Antibody Fv design against a Planctomycetaceae MoaD/ThiS family protein

The target was a MoaD/ThiS family protein from a Planctomycetaceae bacterium, with the sequence: MANVTFHLEAQLRHLAQADQTTLELPEGASLIEGLQQLASKQPELAKYLVDADNNVQRSLLIVLNNQPVVPSDAAKHALNDGAEVVLLPPISGG

The starting Fv, numbered sequentially along each chain: VH: EVQLVESGGGLVQPGGSLRLSCVASGLTSSGIAMSWVRQAPGKGLEWVSAINGYDDSTYYSDSVKGRFTISRDSSMNTLYLQMDSLRVEDTAVYFCARSPYEDDSFLYAKIFHFGYWGQGTLVTVSS VL: QSVVTQPPSVSAAPGQKVTISCSGGSFNSRLILVSWYQQLPGTAPKLLIYDNNKRASGIPDRFSGSKSGTSATLDITGLQTGDEADYYCGTSDLSLITEVFGGGTKLTVL

Backbone model:
């Protein structure tokens, strides 16, 4: 099992009433699987993390271990033990 | 071949206005993040403003906030910068810059990925 | 603007290595990404490094970037006279959606 920390920024922090949460995931779980598990565990976040087809929201900013990850590539990234995932929902500039 | 061509620079008095344009060619997507970056003569680079091609959200440096307005026309592959209340310290070459990333998925992580640059247009603010 | 610092100049002989630093108070944040740009005299900037340590397309592997603690570095090995240029780090704050460039470093190859 891998312990993965999700850092919840902006509106996600408000909705979760927390700035982070840690999940235990199978070793080698993909980033999309981790986000799907987070959405299942914390339904108040779900619409910002995944869409109706359970794909990663295209507008979600993801930084995995100090590297940005495009949502469409989430299946290509493994979550190892101690992984740090920063999540930021869309930001209104205006 | 990707090209970015800026225009609209010139001489203007303090308090005046100018509108800059940047026309992009050789690209297959209009949803790409774009920025204006300026460089005063003999000085370094300063980011001015960005627009996110995904949702057209706009962002400004503190030095121009409230005076400059970035916009785009995705049907024409054109980026604009409306500059109002110009000051002498706004004198610079203004570059448009954009991400080479053309995936229509998430764009915020690439908003400052300045892989393509134009050659710039000079704005001089002087009495 | 004063939050991102670079040395004003560095120099080294052809074939040697040079390191250009970039520092700021927020660099330990996971939401800060560092990029590096080369600007030859009279030209637009050119992207060398993005996302802290990834080389842009067409950039030779003698250019490398890293970010650690409160600083980032650009390393250039096998220096060539054509490397004489101004070098800028760009720091992207993904939480604020802002970009701040360092003041630039003039590289002289002696």
């Amino acid at each position: 099992m891998a312990n993965v920390t999700f850092h919840l920024e902006a509106q996600l922090r408000h909705l979760a009433q927390a700035d982070q949460t840690t999940l235990e995931l199978p070793e080698g779980a993909s980033l999309i699987e981790g986000l799907q598990q987070l959405a299942s565990k914390q339904p108040e976040l779900a619409k910002y993390l995944v869409d109706a087809d359970n794909n990663v929201q295209r507008s979600l900013l993801i930084v995995l271990n100090n590297q940005p990850v495009v949502p469409s590539d989430a299946a290509k990234h493994a979550l190892n033990d101690g992984a740090e995932v920063v999540l930021l929902p869309p930001i209104s500039g205006g | 071949e990707v090209q970015l061509v800026e225009s609209g620079g010139g001489l203007v008095q303090p308090g005046g206005s100018l509108r800059l344009s940047c026309v992009a060619s050789g690209l297959t997507s209009s949803g790409i993040a774009m920025s204006w970056v300026r460089q005063a003569p003999g000085k370094g680079l300063e980011w001015v403003s960005a627009i996110n091609g995904y949702d057209d959200s706009t962002y400004y440096s503190d030095s121009v906030k409230g005076r400059f307005t970035i916009s785009r026309d995705s049907s024409m592959n054109t980026l604009y910068l409306q500059m109002d209340s110009l000051r002498v310290e706004d004198t610079a070459v203004y570059f448009c810059a954009r991400s080479p990333y053309e995936d229509d998925s998430f764009l915020y992580a690439k908003i400052f990925h300045f892989g393509y640059w134009g050659q710039g247009t000079l704005v001089t603010v002087s009495s | 603007q004063s939050v991102v610092t670079q040395p004003p100049s560095v120099s080294a002989a052809p074939g040697q290595k040079v390191t250009i630093s970039c520092s700021g108070g927020s660099f330990n944040s996971r939401l800060i990404l560092v990029s590096w740009y080369q600007q030859l005299p009279g030209t637009a900037p050119k992207l060398l490094i993005y996302d802290n340590n990834k080389r842009a397309s067409g950039i030779p592997d003698r250019f490398s970037g890293s970010k650690s603690g409160t600083s980032a570095t650009l390393d250039i090995t096998g220096l060539q006279t054509g490397d004489e240029a101004d070098y800028y780090c760009g720091t992207s704050d993904l939480s604020l959606i802002t970009e701040v460039f360092g003041g630039g470093t003039k590289l002289t190859v002696l």

All structures and binding effects described here were inferred by computation, not observed in experiments.

Mutant 1. Heavy Phe106Thr with light Leu31Pro underperformed the starting design in silico. Heavy Phe106, in CDR-H3, had grazed target Arg58 and Pro71, while light Leu31, in CDR-L1, had packed against target Glu9 and Val86. The mutant could not be placed confidently on the target. Lost hydrophobic surface or a proline-constrained loop may have been responsible, and the starting design remained the template.

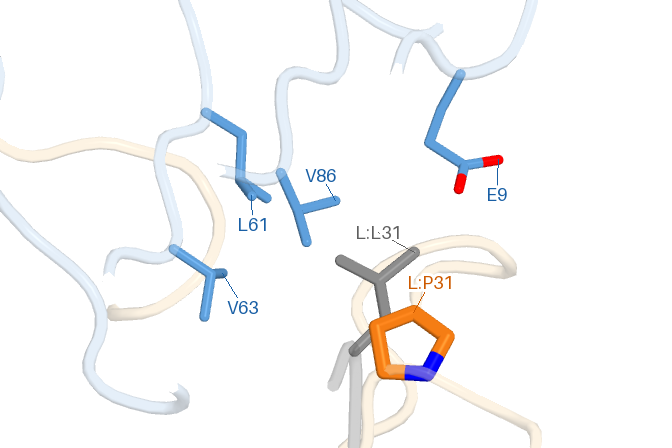
Light Leu31Pro, overlaid on the earlier pose near target Glu9, Leu61, Val63 and Val86, with the old side chain gray, the new one orange and target residues blue. Here and below, any dashes link polar atoms that lie close in one sampled model; the text goes by what most predictions agree on, which may be fewer bonds.

Mutant 2. Heavy Ala33Pro with heavy Lys110Phe outperformed the template by a wide margin in silico and replaced it. Heavy Lys110, in CDR-H3, had only brushed target Val70. Neither Phe110 nor either residue at heavy 33, in CDR-H1, made steady contact. Instead, the pose shifted: heavy Phe106 now packed against target Pro90, and heavy Leu107 against target Leu61 and Pro68. Heavy Tyr54 left target Arg58, heavy Tyr101 left target Val70, and heavy Ser105 lost its hydrogen bond to target Ser72. The pair may have acted indirectly, settling CDR-H3 onto a hydrophobic patch.

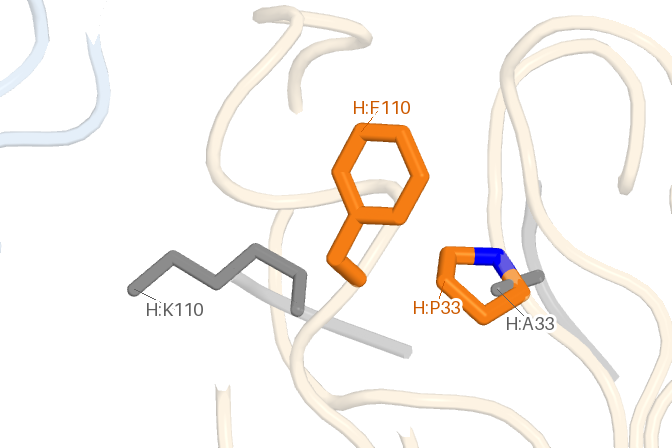
Heavy Lys110Phe and Ala33Pro, with the old binder overlaid on the new pose and no target residue near enough to draw.

Mutant 3. Light Leu33His and light Ser95Leu together underperformed badly in silico and were dropped. Light Leu33, in CDR-L1, had rested on target Pro68, and light Ser95, in CDR-L3, had lain at the edge of target Ile91. No reliable pose emerged. Polar histidine may suit the proline ring less well than leucine, although added bulk at light 95 could also have interfered.

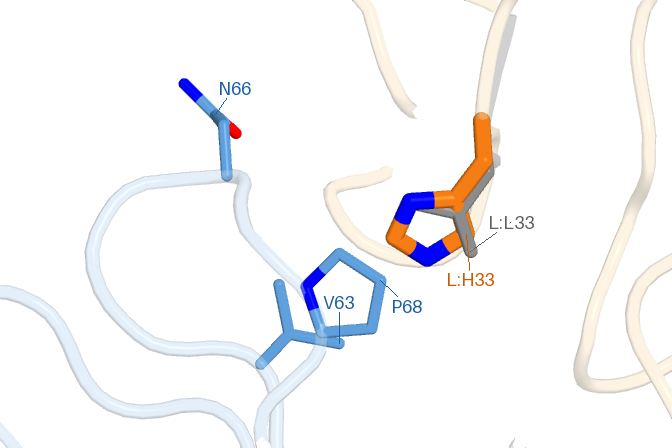
Light Leu33His beside target Val63, Asn66 and Pro68.

Mutant 4. Light Asn53Ser, in CDR-L2, outperformed the template in silico and was carried forward. Both asparagine and serine hydrogen-bonded to Gln67 in a target loop, so the contacts did not explain the gain. The shorter side chain may have made that bond more easily.

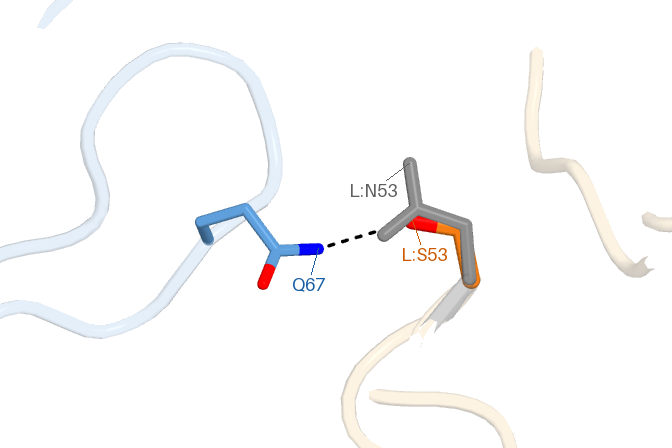
Light Asn53Ser beside target Gln67.

Mutant 5. Combining light Arg30Asn with light Ser53His gave a mutant that strongly underperformed in silico, and the template stood. Light Arg30, in CDR-L1, had lain across target strand residues His7 and Val86, whereas the shorter asparagine reached only Val86. Light His53 kept the hydrogen bond to target Gln67 and added packing against it, but light Asp51 lost its backbone hydrogen bond to the same residue. Shorter reach at one site or crowding at the other could account for the decline.

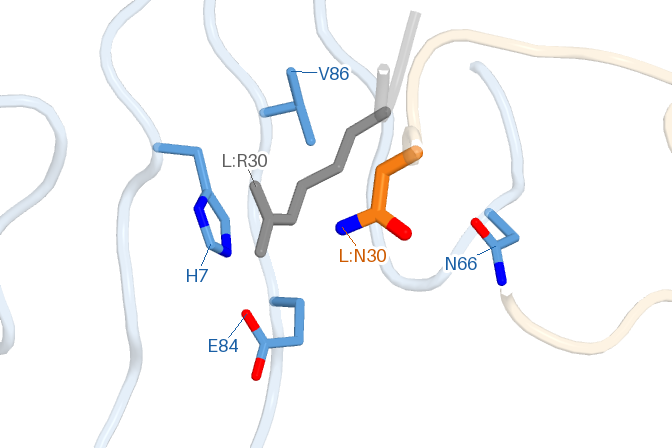
Light Arg30Asn among target His7, Asn66, Glu84 and Val86.

Mutant 6. Heavy Phe106Gln with light Arg30Tyr underperformed in silico and was not kept. Heavy Phe106 had packed against target Ser59 and Leu61, but glutamine held only Ser59. Light Tyr30 preserved the packing on target His7 and Val86, yet lacked the positive charge that had paired with target Glu84 in the starting design. Either the lost ring or the lost charge could have mattered.

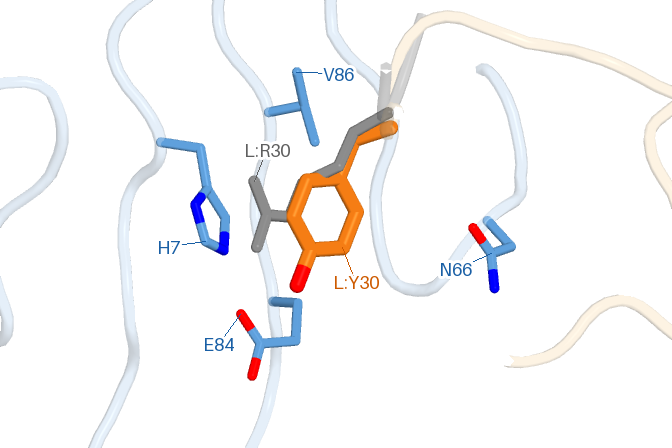
Light Arg30Tyr among target His7, Asn66, Glu84 and Val86.

Mutant 7. On its own, light Ile97Asn in CDR-L3 underperformed in silico, so isoleucine stayed. It had packed against target Ile91, which asparagine only skimmed. A polar amide was probably a poor partner for this aliphatic side chain near the target's C terminus.

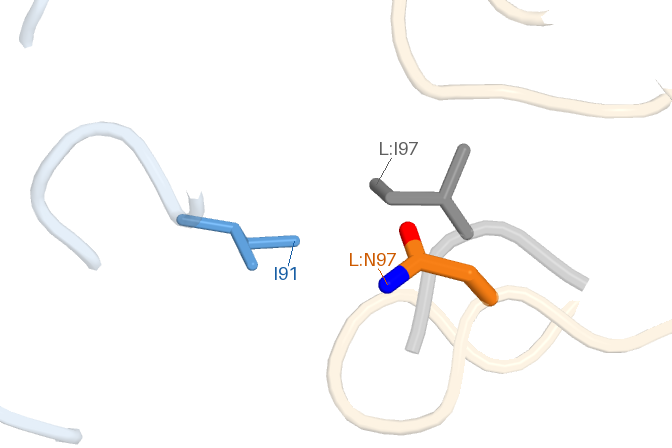
Light Ile97Asn beside target Ile91.

Mutant 8. Light Leu94Asn, in CDR-L3, underperformed severely in silico and was discarded. The leucine had made only glancing contact with target Val63, Leu88 and Ile91, yet the mutant had no dependable pose. Such slight contacts did not fully explain the loss. Leucine may have sheltered this hydrophobic cluster or supported the shape of its own loop.

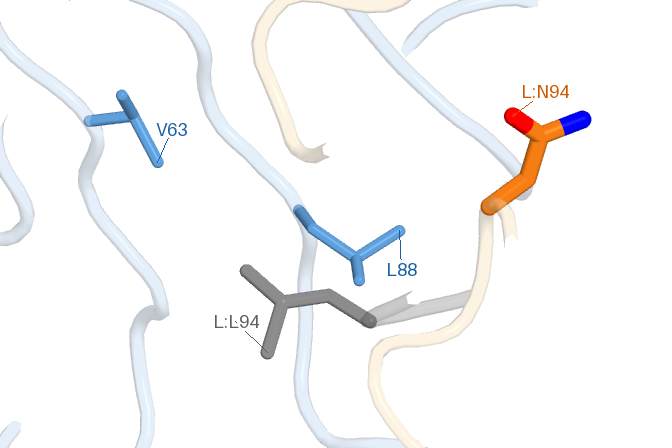
Light Leu94Asn, overlaid on the earlier pose near target Val63 and Leu88.

Mutant 9. With heavy Phe106Trp and heavy Leu107Met, the design outperformed the template in silico and took its place. Heavy Trp106 kept the packing on target Ser59 and exchanged target Leu61 for Pro90. Heavy Met107 retained target Leu61 and Pro68, gave up Val69 and Val70, and reached Ile62. Flexible, nonpolar methionine may have fitted better along the target strand, but its effect could not be separated from that of the larger ring.

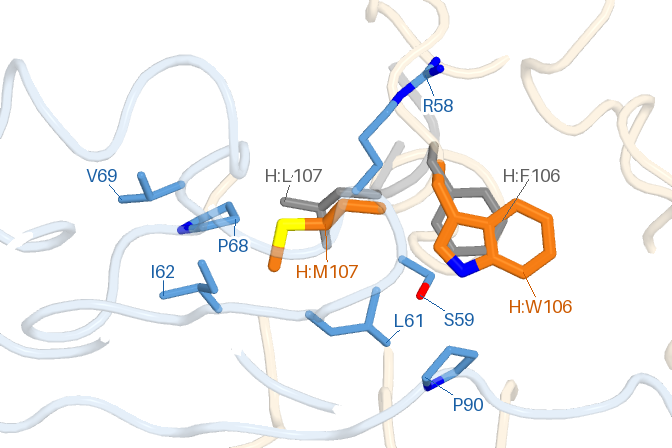
Heavy Leu107Met and Phe106Trp against target Ser59, Leu61, Ile62, Pro68, Val69 and Pro90.

Mutant 10. Heavy Tyr59Ser with heavy Asp103Asn roughly matched the template in silico and was not adopted. Neither position, in CDR-H2 and CDR-H3 respectively, touched the target steadily before or after mutation. Their starting contacts, heavy Tyr59 with target Gly93 and heavy Asp103 with target Ser72, had already gone, which probably explained the tolerance.

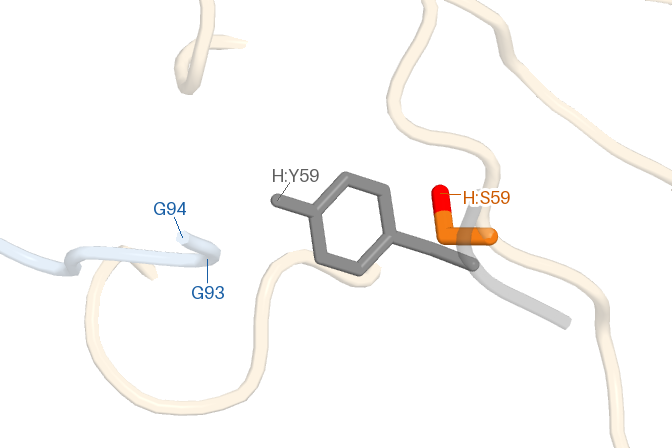
Heavy Tyr59Ser near target Gly93 and Gly94.

Mutant 11. Heavy Tyr59Met paired with light Leu94Asn underperformed sharply in silico, leaving the template unchanged. Heavy 59 still made no steady contact. Light Asn94 stayed loosely against target Leu88 and Ile91 but no longer reached Val63. Heavy Met107 traded target Ile62 for Val69, and heavy Ile111 lost its packing on target Pro68. Given mutant 8, the asparagine was the likelier cause.

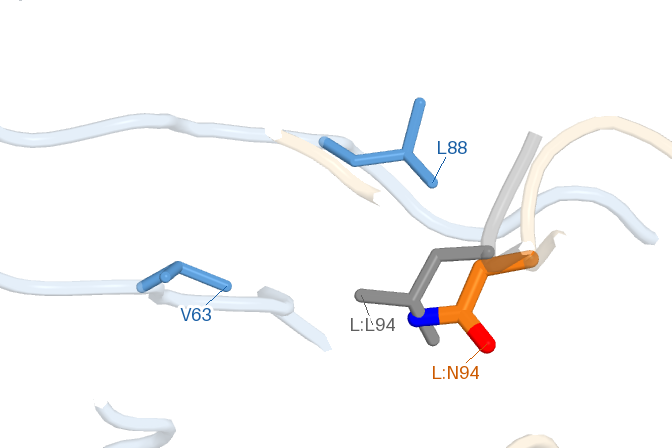
Light Leu94Asn near target Val63 and Leu88.

Mutant 12. Heavy Tyr54Leu with heavy Asp103Glu outperformed in silico and became the template. Heavy 54, in CDR-H2, had no steady contact as either residue. Heavy Asp103 had none either, and the longer glutamate came close to Asp73 in a target helix, a like-charge pairing that would normally be unfavorable. Heavy Met107 did gain packing on target Val70, suggesting a small adjustment of CDR-H3, but the mutated residues' own contacts did not explain the improvement.

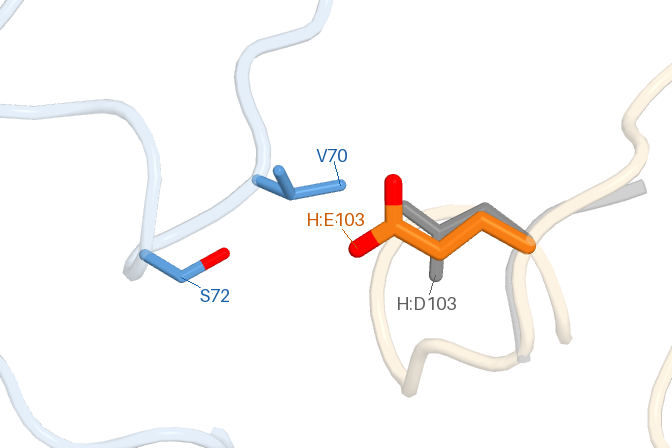
Heavy Asp103Glu near target Val70 and Ser72.

Mutant 13. The heavy Glu103Asp and heavy Trp106Gly mutant underperformed by a large margin in silico and was set aside. Restoring aspartate removed the close approach to target Asp73. Heavy Gly106, however, lost the tryptophan's packing on target Ser59 and merely grazed Arg58. Removing the ring and loosening the CDR-H3 backbone seemed the more plausible cause, though the two mutations were not separated.

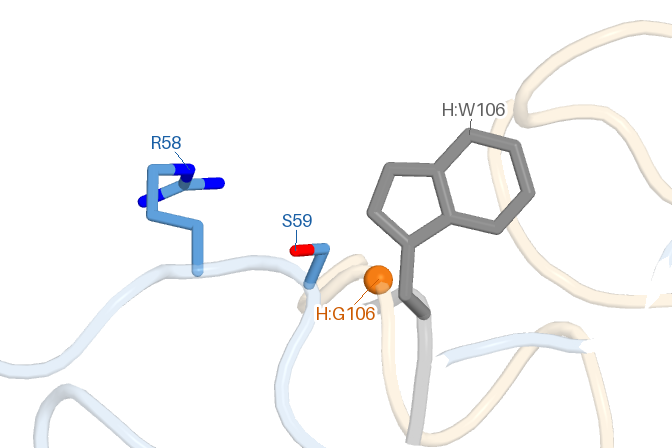
Heavy Trp106Gly beside target Arg58 and Ser59.

Mutant 14. Heavy Trp106Tyr performed about as well as the template in silico, and tryptophan was retained. Tyrosine kept target Ser59, added packing on Leu61 and Pro90, and hydrogen-bonded to the backbone of Ile91. Light Leu94 also gained packing on target Leu61. Meanwhile, heavy Met107 lost target Ile62 and heavy Phe110 lost target Leu61, so gains and losses may have cancelled.

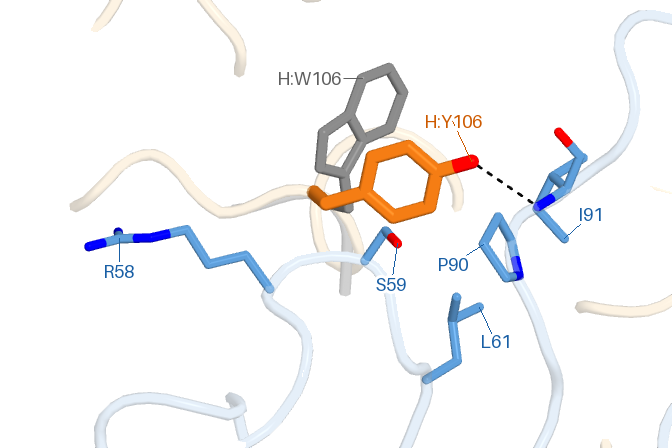
Heavy Trp106Tyr among target Arg58, Ser59, Leu61, Pro90 and Ile91.

Mutant 15. Light Leu94Gly greatly underperformed the template in silico and was rejected. Removing the side chain that had skirted target Val63, Leu88 and Ile91 left no confidently modelled pose. Since both glycine and asparagine fared poorly, this position probably needed leucine's hydrophobic bulk, whether for the target or for CDR-L3 itself.

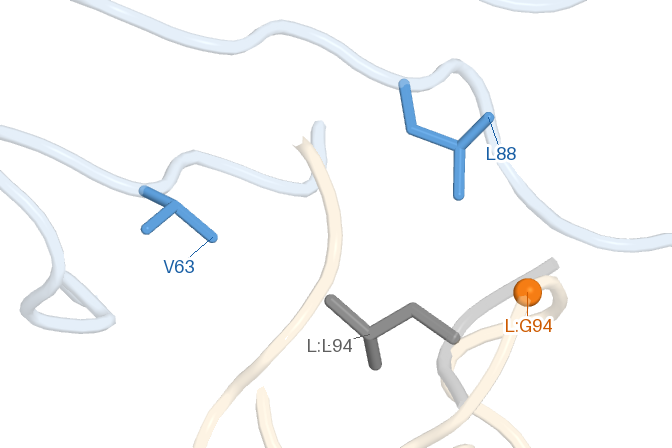
Light Leu94Gly, overlaid on the earlier pose near target Val63 and Leu88.

Mutant 12 was the best design overall, far outperforming the start in silico with a confidently predicted interface. It carried heavy Ala33Pro, Tyr54Leu, Asp103Glu, Phe106Trp, Leu107Met and Lys110Phe, plus light Asn53Ser.

Its sequence was: VH: EVQLVESGGGLVQPGGSLRLSCVASGLTSSGIPMSWVRQAPGKGLEWVSAINGLDDSTYYSDSVKGRFTISRDSSMNTLYLQMDSLRVEDTAVYFCARSPYEEDSWMYAFIFHFGYWGQGTLVTVSS VL: QSVVTQPPSVSAAPGQKVTISCSGGSFNSRLILVSWYQQLPGTAPKLLIYDNSKRASGIPDRFSGSKSGTSATLDITGLQTGDEADYYCGTSDLSLITEVFGGGTKLTVL

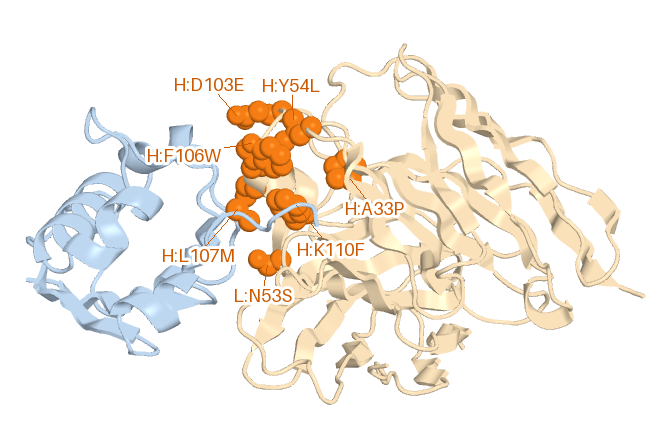
The final complex, with the target pale blue, the binder pale orange and side chains that differ from the start as orange spheres.

The predictions favored hydrophobic coverage of the target surface formed by Leu61, Ile62, Pro68, Val69, Val70 and Ile91. Heavy Met107 spanned most of it, with heavy Phe110 on target Leu61 and Ile91, heavy Ser105 and Tyr108 on target Val70, and heavy Ile111 and light Leu33 on target Pro68. Beside target Ser59, heavy 106 appeared to suit an aromatic ring, with tryptophan and tyrosine comparable. The clearest single-residue preferences were for aliphatic side chains at light Leu94 and Ile97, near target Ile91.

Around this patch, the models favored serine at light 53 to hydrogen-bond with target Gln67, alongside bonds from light Asp51 to target Gln67 and light Asn52 to the backbone of target Asn66. They also retained long, positively charged light Arg30, which packed on target His7 and Val86 and formed a salt bridge with Glu84, and light Leu31 against target Glu9.

The predictions argued most directly against asparagine or glycine at light 94 and asparagine at light 97. On the weaker evidence of paired mutations, they also disfavored small or polar residues at heavy 106, replacement of light Arg30, proline at light 31, histidine at light 33 or 53, and leucine at light 95.